The starting design is a nanobody that lays its three binding loops, or CDRs, across the strands of an MmcB family DNA repair protein from Romboutsia timonensis. Calculation supplies every structure and every verdict on binding here, and none has been measured.

Target sequence: MNKCFISDIEYSHNNYRFDVIGVNLEENKIIILETKVSLNDYKKDNKKDNYIECCNELYIITNDYSVKLESEKNRNITGIIYYDTLRNSINVYKNDITNNNVKLNKDEVVKKIYNKYWNKIHKI

Starting nanobody: QVQLVESGGGLVQAGGSLRLSCAASGSIGFIYTEGWYRQAPGKERELVAAIDVFGTIEYADSVKGRFTISRDNAKNTVYLQMNSLKPEDTAVYYCNFGLLFYESGSFTYEDYWGKGTPVTVSS

The predicted pose of the binder on its target:
């Protein structure tokens, strides 16, 4: 069980919009996950090489083998969550890339996620 | 903790329509798959429709052309539009969220299921 993890989708910060942002409260880490479905999708994201500045760890989620290979070469990506269609399995590959100088304030991220969650619960 | 709230089931005449919805809330991690399964009395639970994070959609052959799955990522909600309903569609319908959780530098996959919403199609 992931006891101290909170997350939000389509999280916006300045000029960035992340598919998923998560905060591991126990490890005090910001995690960003980005879905890329093709090399074209991957290469068209001009901001992707700067996403690591906003998090401790950046993961690419893909079922495209070419995206997996290209992401493994990228020094700004912590890991890849790869769906292997041949084996029908989800595999995680780590690049040992971690940012310890995160530009986002973790407390502000947590507050923004909780405020969004609070508003959803109390809207009728 | 993950909470799934299903709605939209009920009794409908053959040829009619229903729209099911299922909202996920709480500490949901990352949504990897979302979908609908059904179980008729005395039968095994079977896939009806699913959509994954890549946008790939799968339907059971028995519902193709009649059912449409969709999602609203901002609301963590998955929908099933069921048209041209038949008595054979009578079942308890379960929403499913396949979720990825970050834990100590790794990711774990967990399936979560709704409580089920009965759908009865009368002839």
């Amino acid at each position: 069980m992931n006891k101290c993890f909170i997350s939000d989708i389509e999280y916006s910060h300045n000029n960035y919009r992340f598919d998923v942002i998560g905060v591991n409260l126990e490890e005090n880490k910001i995690i960003i996950l980005e879905t890329k479905v093709s090399l074209n999708d991957y290469k068209k994201d001009n901001k992707k090489d700067n996403y690591i500045e906003c998090c401790n760890e950046l993961y690419i989620i893909t079922n495209d083998y070419s995206v997996k290979l290209e992401s493994e070469k990228n020094r700004n990506i912590t890991g890849i969550i790869y769906y292997d269609t041949l084996r029908n399995s989800i595999n995680v590959y780590k690049n040992d890339i971690t940012n310890n100088n995160v530009k986002l304030n973790k407390d502000e991220v947590v507050k923004k996620i909780y405020n969004k969650y609070w508003n959803k619960i109390h809207k009728i | 903790q993950v909470q799934l709230v299903e709605s939209g089931g009920g009794l409908v005449q053959a040829g009619g329509s229903l729209r099911l919805s299922c909202a996920a809330s709480g500490s949901i991690g990352f949504i990897y798959t979302e979908g609908w399964y059904r179980q008729a009395p005395g039968k095994e639970r079977e896939l009806v429709a699913a959509i994954d994070v890549f946008g790939t959609i799968e339907y059971a052959d028995s519902v193709k052309g009649r059912f449409t799955i969709s999602r609203d990522n901002a609301k963590n909600t998955v929908y099933l539009q069921m048209n041209s309903l038949k008595p054979e569609d009578t079942a308890v319908y379960y929403c499913n969220f396949g979720l990825l959780f970050y834990e100590s530098g790794s990711f774990t996959y967990e399936d979560y299921w709704g409580k089920g919403t009965p759908v009865t199609v009368s002839s």

Numbering runs sequentially along each chain, rather than by an antibody scheme. The binder meets a largely hydrophobic surface through Phe30 and Tyr32 in CDR1, Phe54 in CDR2, and Tyr102, Phe107 and Tyr109 in CDR3. Each variant is compared with the parent sequence, the best design so far.

The first variant changes Phe54 to Trp. The phenylalanine nestles among the target's Thr35, Val37, Ile61, Thr62, Asn63 and Tyr83. The substitution is computed to be unfavorable, and the binder cannot be placed reliably. The larger indole may not fit this pocket.

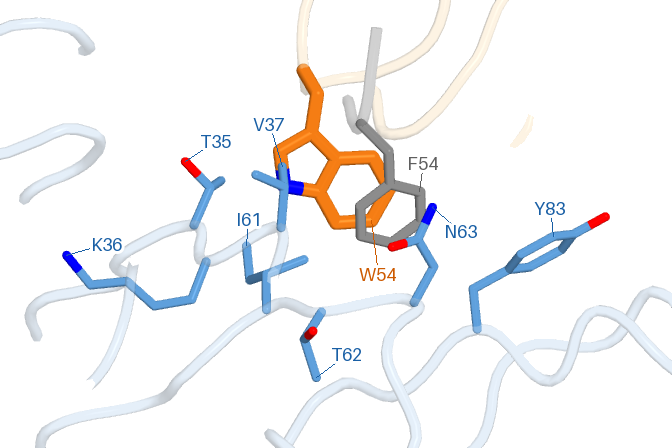
Phe54 to Trp near target Thr35, Val37, Ile61 and Tyr83, with the old side chain gray, the new one orange and target residues blue. Each close-up shows one of several predicted models, with close polar atoms joined by dashes; only those that persist from model to model count as bonds in the text.

Next is Phe107 to Ile, replacing a CDR3 ring that rests against target Leu33, Tyr59, Ile81 and Val92. This variant ranks lower, with no dependable binding mode. Isoleucine is hydrophobic too, but probably lacks the reach and flat face to cover this patch.

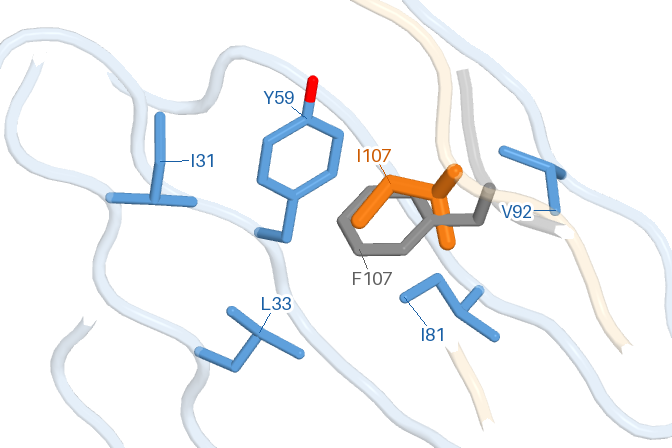
Phe107 to Ile near target Leu33, Tyr59, Ile81 and Val92.

Gly29 to Leu and Gly105 to Leu are tried together. The glycine backbones hydrogen-bond to target Ser7 and Lys94, respectively. The calculation disfavors the pair and leaves the pose uncertain. Either leucine might crowd a close backbone approach.

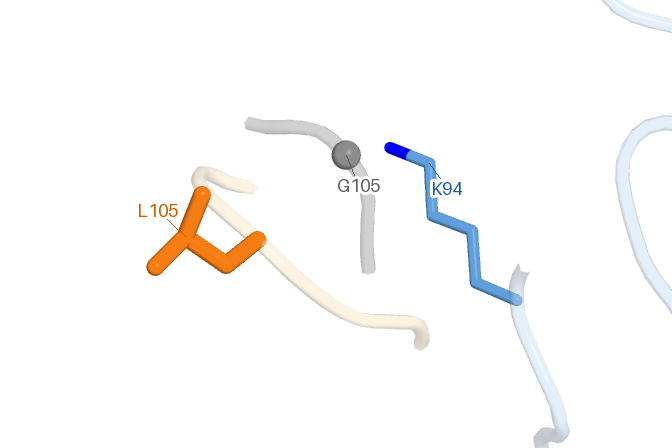
Gly105 to Leu beside target Lys94.

Within CDR1, Gly26 to Asp accompanies Phe30 to Met. Gly26 has no stable contact, while Phe30 lies against target Val20, Leu33 and Ile61. The variant comes out behind in the prediction and lacks a well-defined pose. Losing a rigid ring from a hydrophobic patch is a plausible cause, though the aspartate could contribute.

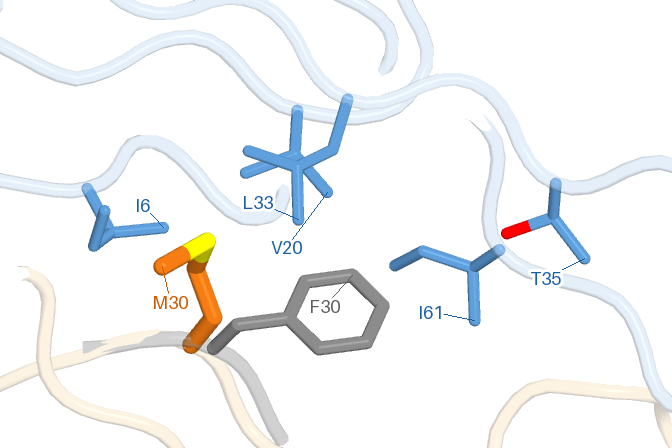
Phe30 to Met near target Val20, Leu33 and Ile61.

Phe101 to Val shrinks a CDR3 side chain that leans on target Asn2. It ranks about level, so the parent sequence stays. Valine only grazes Asn2, binder Phe107 gains contact with target Ile31, and hydrogen bonds to target Ser7 and Glu27 disappear. This ring appears to matter little.

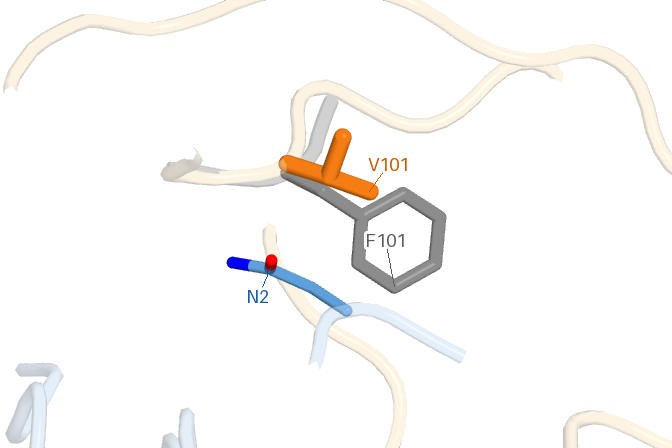
Phe101 to Val beside target Asn2.

Another variant combines Tyr32 to Arg with Tyr102 to Arg. Tyr32 touches target Tyr83 and Ile90. Tyr102 sits among target Phe5, Asn24, Ile31, Glu57 and Tyr59, hydrogen-bonding to Glu57 and, through its backbone, to Asn2. The combination ranks worse, and no trustworthy pose emerges. Charged groups may be poor replacements for rings on these partly nonpolar surfaces.

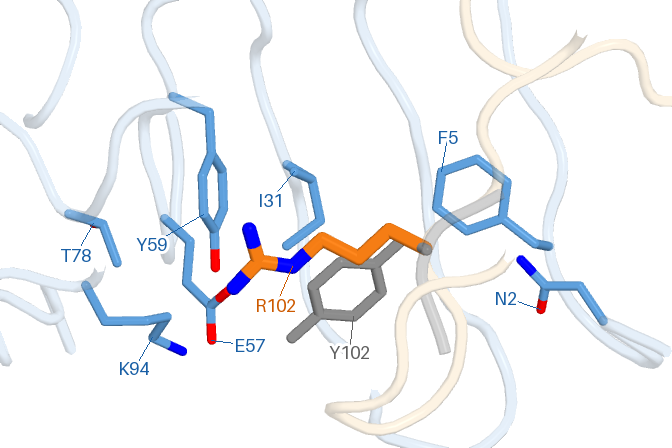
Tyr102 to Arg, laid onto the earlier design's pose, near target Phe5, Ile31, Glu57 and Tyr59.

The same tyrosines, with the same contacts, now undergo Tyr32 to Ser and Tyr102 to Asp. This is also computed to be unfavorable, with the binder's placement unresolved. Both replacements give up hydrophobic surface, but their effects cannot be separated.

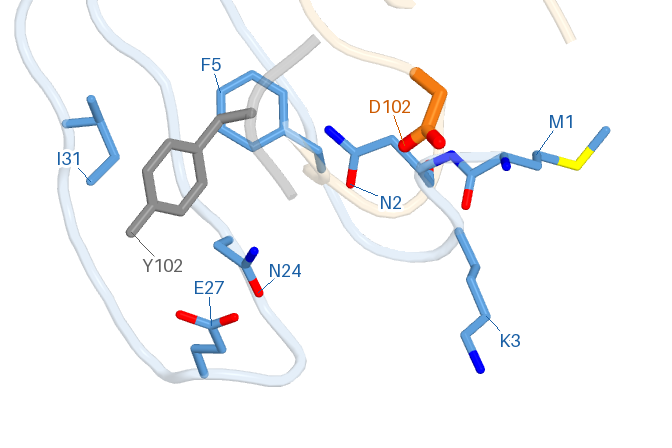
Tyr102 to Asp, laid onto the earlier design's pose, near target Phe5, Asn24, Glu27 and Ile31.

Thr33 to Arg alters a CDR1 residue with no lasting hold on the target. The calculation favors it, and it enters the parent sequence. The arginine makes no consistent contact either, so the contacts leave the gain unexplained.

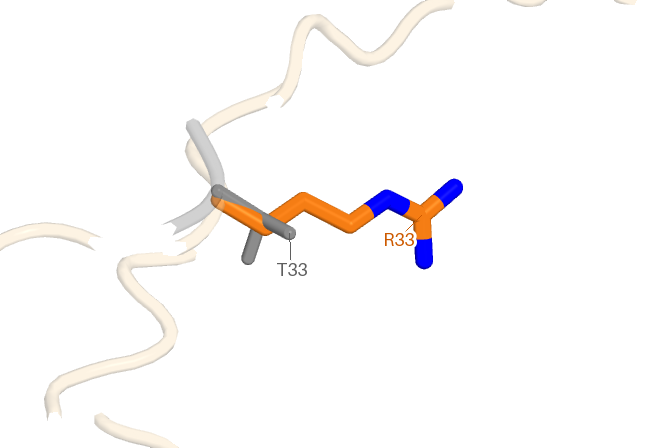
Thr33 to Arg, with no target residue close enough to be drawn.

Gly105 to Gln follows, where the glycine now just brushes target Glu57, Tyr59, Val92 and Lys94. The ranking is essentially unchanged, and glycine is kept. The glutamine backbone hydrogen-bonds to Lys94 and binder Phe107 reaches target Ile31, while binder Ser104 loses its bonds to target Glu27. These changes may offset one another.

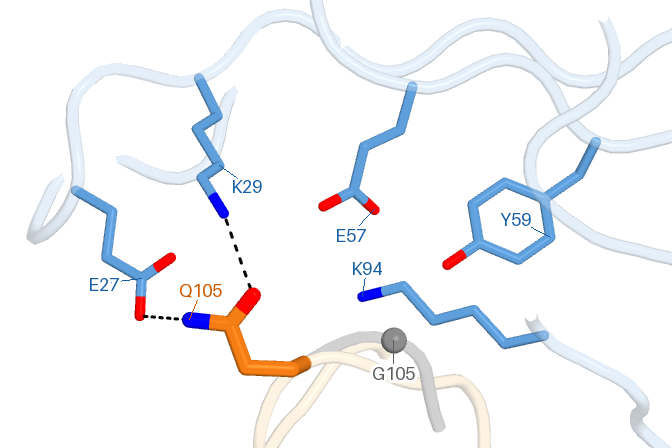
Gly105 to Gln near target Glu27, Glu57, Tyr59 and Lys94.

Phe54 to Asn puts a small amide in place of the ring held between target Val37, Ile61, Tyr83 and their neighbors. The variant ranks lower and yields no convincing pose. Asparagine would probably leave the pocket underfilled and bury polar atoms.

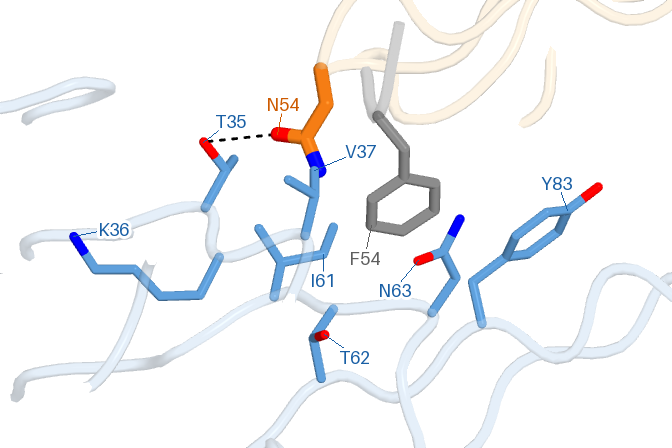
Phe54 to Asn near target Thr35, Val37, Ile61 and Tyr83.

In CDR3, Tyr109 to Arg replaces a ring lying on target Ile90. This comes out ahead in the prediction and is carried forward. Arginine keeps the Ile90 contact and hydrogen-bonds to the backbone of target Asn88, while binder Ser27 gains a bond to the backbone of target Phe5. Arginine likely suits this spot because its stem can cover a hydrophobic residue as its tip reaches a backbone carbonyl.

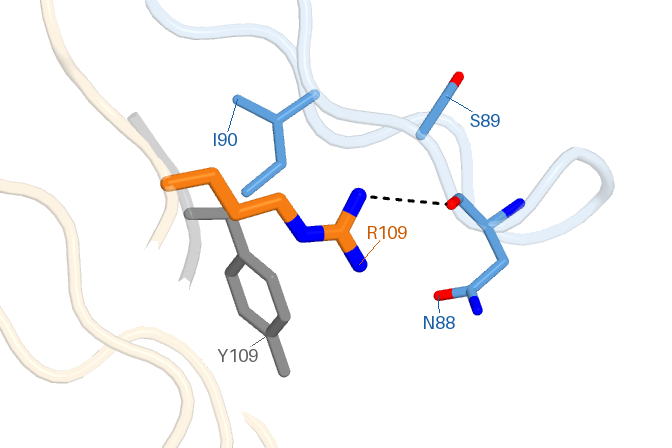
Tyr109 to Arg near target Asn88, Ser89 and Ile90.

Phe54 to Ile swaps the CDR2 pocket's aromatic occupant for a branched aliphatic one. The calculation disfavors it. Isoleucine still touches target Thr35, Val37, Thr62 and Asn63, but misses Ile61 and Tyr83. Elsewhere, binder Asn73 meets target Ile9, and the Ser27 bond is lost. Together with tryptophan and asparagine, this suggests that the pocket needs phenylalanine's size and shape as well as its hydrophobicity.

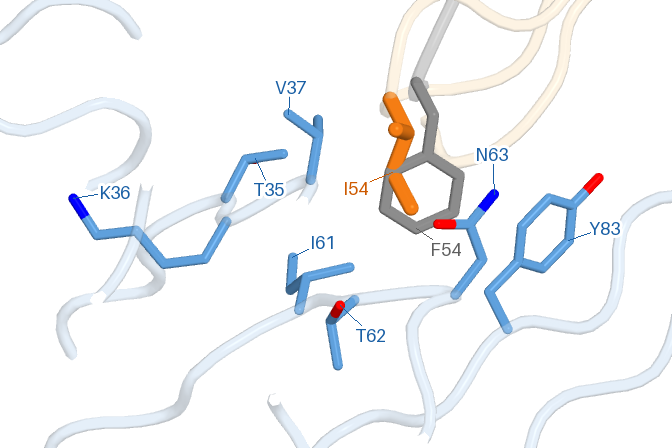
Phe54 to Ile near target Val37, Ile61, Asn63 and Tyr83.

Tyr102 to Arg is now tried alone, removing the ring that contacts target Phe5, Asn24, Ile31 and Tyr59 and hydrogen-bonds to Glu57. It ranks far worse, and the complex cannot be modelled with confidence. Although arginine could in principle pair with Glu57, that apparently cannot compensate for the ring's packing.

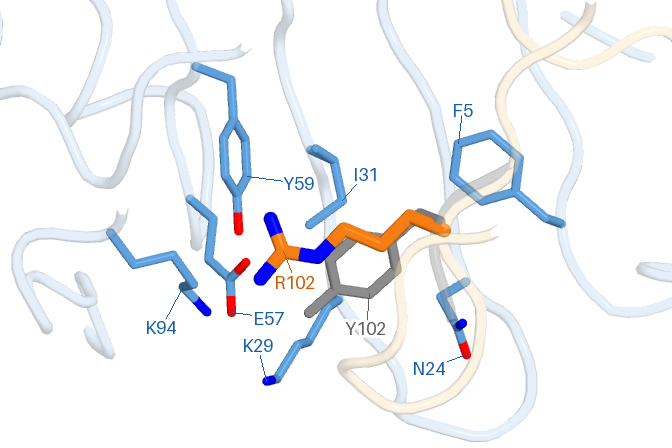
Tyr102 to Arg, laid onto the earlier design's pose, near target Phe5, Ile31, Glu57 and Tyr59.

Tyr32 to Ile comes paired with Thr56 to Arg. At this point Tyr32 rests on target Ile90, and Thr56 in CDR2 skims target Asn63. The pair is computed to be favorable and joins the parent sequence. Ile32 lies against target Tyr83, and Arg56 reaches target Thr85. Binder Arg33 now meets target Asn88 and the Gly105 backbone bonds to target Tyr59, though the Ser27 bond goes. Closer packing around the target's Tyr83 to Asn88 stretch may explain the gain, but neither substitution can be credited alone.

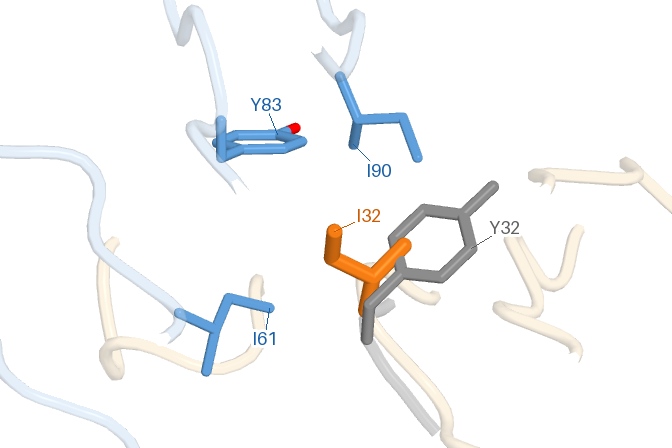
Tyr32 to Ile near target Ile61, Tyr83 and Ile90.

The next variant joins Gly29 to Asp with Arg109 to Gly. Gly29 currently has no persistent contact, whereas Arg109 touches target Asn88 and Ile90 and hydrogen-bonds to the Asn88 backbone and side chain. The variant ranks lower, and the pose shifts. Asp29 forms a salt bridge with target Lys3 and contacts Phe5, but Gly109 scarcely reaches Ile90. Binder Ile32 and Phe107 pick up hydrophobic contacts, while Gly105 loses its bond to target Tyr59. The new interactions probably fail to repay the lost arginine, although the shift itself may also cost something.

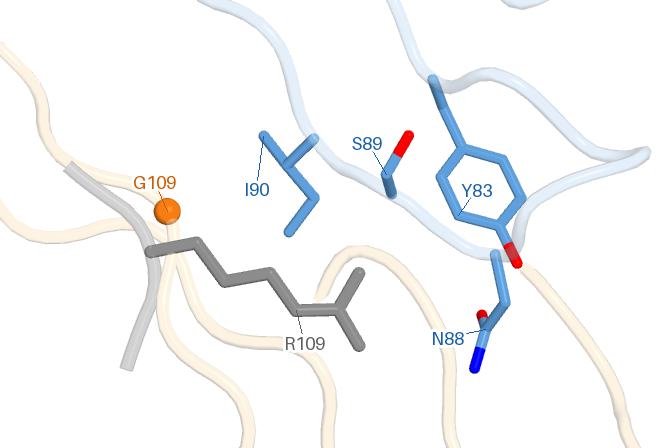
Arg109 to Gly near target Tyr83, Asn88 and Ile90.

Tyr102 to Phe is combined with Thr108 to Val. The tyrosine contacts target Phe5, Asn24 and Ile31 and hydrogen-bonds to Glu57, while Thr108 lightly touches target Ile90. This variant ranks higher and is kept. Phe102 gives up the hydrogen bond, retains the other contacts and adds target Tyr59. Val108 has no stable contact, and binder Phe107 gains target Ile31. The ring thus seems to matter more than its hydroxyl, though valine could also help by stabilizing the loop's shape.

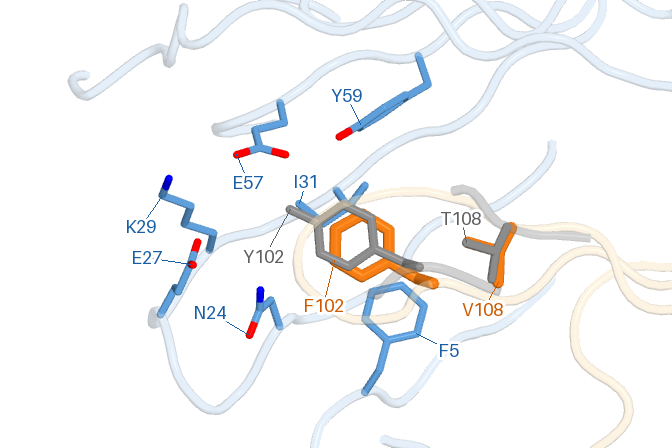
Tyr102 to Phe and Thr108 to Val, with target residues including Phe5, Asn24, Ile31, Glu57 and Tyr59.

This last variant is the best overall, carrying Ile32, Arg33, Arg56, Phe102, Val108 and Arg109. It ranks far above the starting design, and its predicted interface is moderately confident.

Final nanobody: QVQLVESGGGLVQAGGSLRLSCAASGSIGFIIREGWYRQAPGKERELVAAIDVFGRIEYADSVKGRFTISRDNAKNTVYLQMNSLKPEDTAVYYCNFGLLFFESGSFVREDYWGKGTPVTVSS

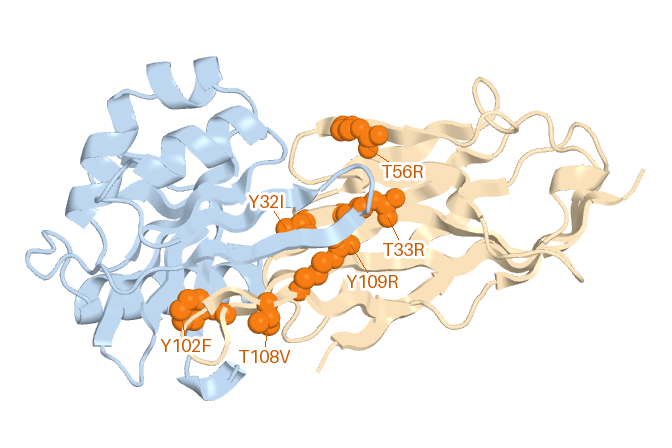
The whole final complex, with the target pale blue, the binder pale orange and side chains that differ from the start shown as orange spheres.

Against this target, the predictions favor aromatic rings at the heart of the interface. Binder position 54 prefers phenylalanine in the pocket by target Val37, Ile61 and Tyr83. Position 102 needs a ring against target Phe5, Ile31 and Tyr59, and position 107 prefers phenylalanine over target Leu33, Tyr59 and Ile81. Phe30, on target Val20 and Leu33, also looks worth keeping, although it was changed only as part of a pair.

Around that core, the predictions favor arginine at binder position 109, spanning target Ile90 and Asn88, and at position 33, for less clear reasons. Ile32 with Arg56, and Phe102 with Val108, are supported as pairs. Positions 101 and 105 tolerate valine and glutamine, respectively, without gain. The changes to avoid are resizing Phe54, trading Phe107 for a smaller aliphatic residue, placing a charge at 102 and, on the evidence of one paired variant, stripping the side chain from 109.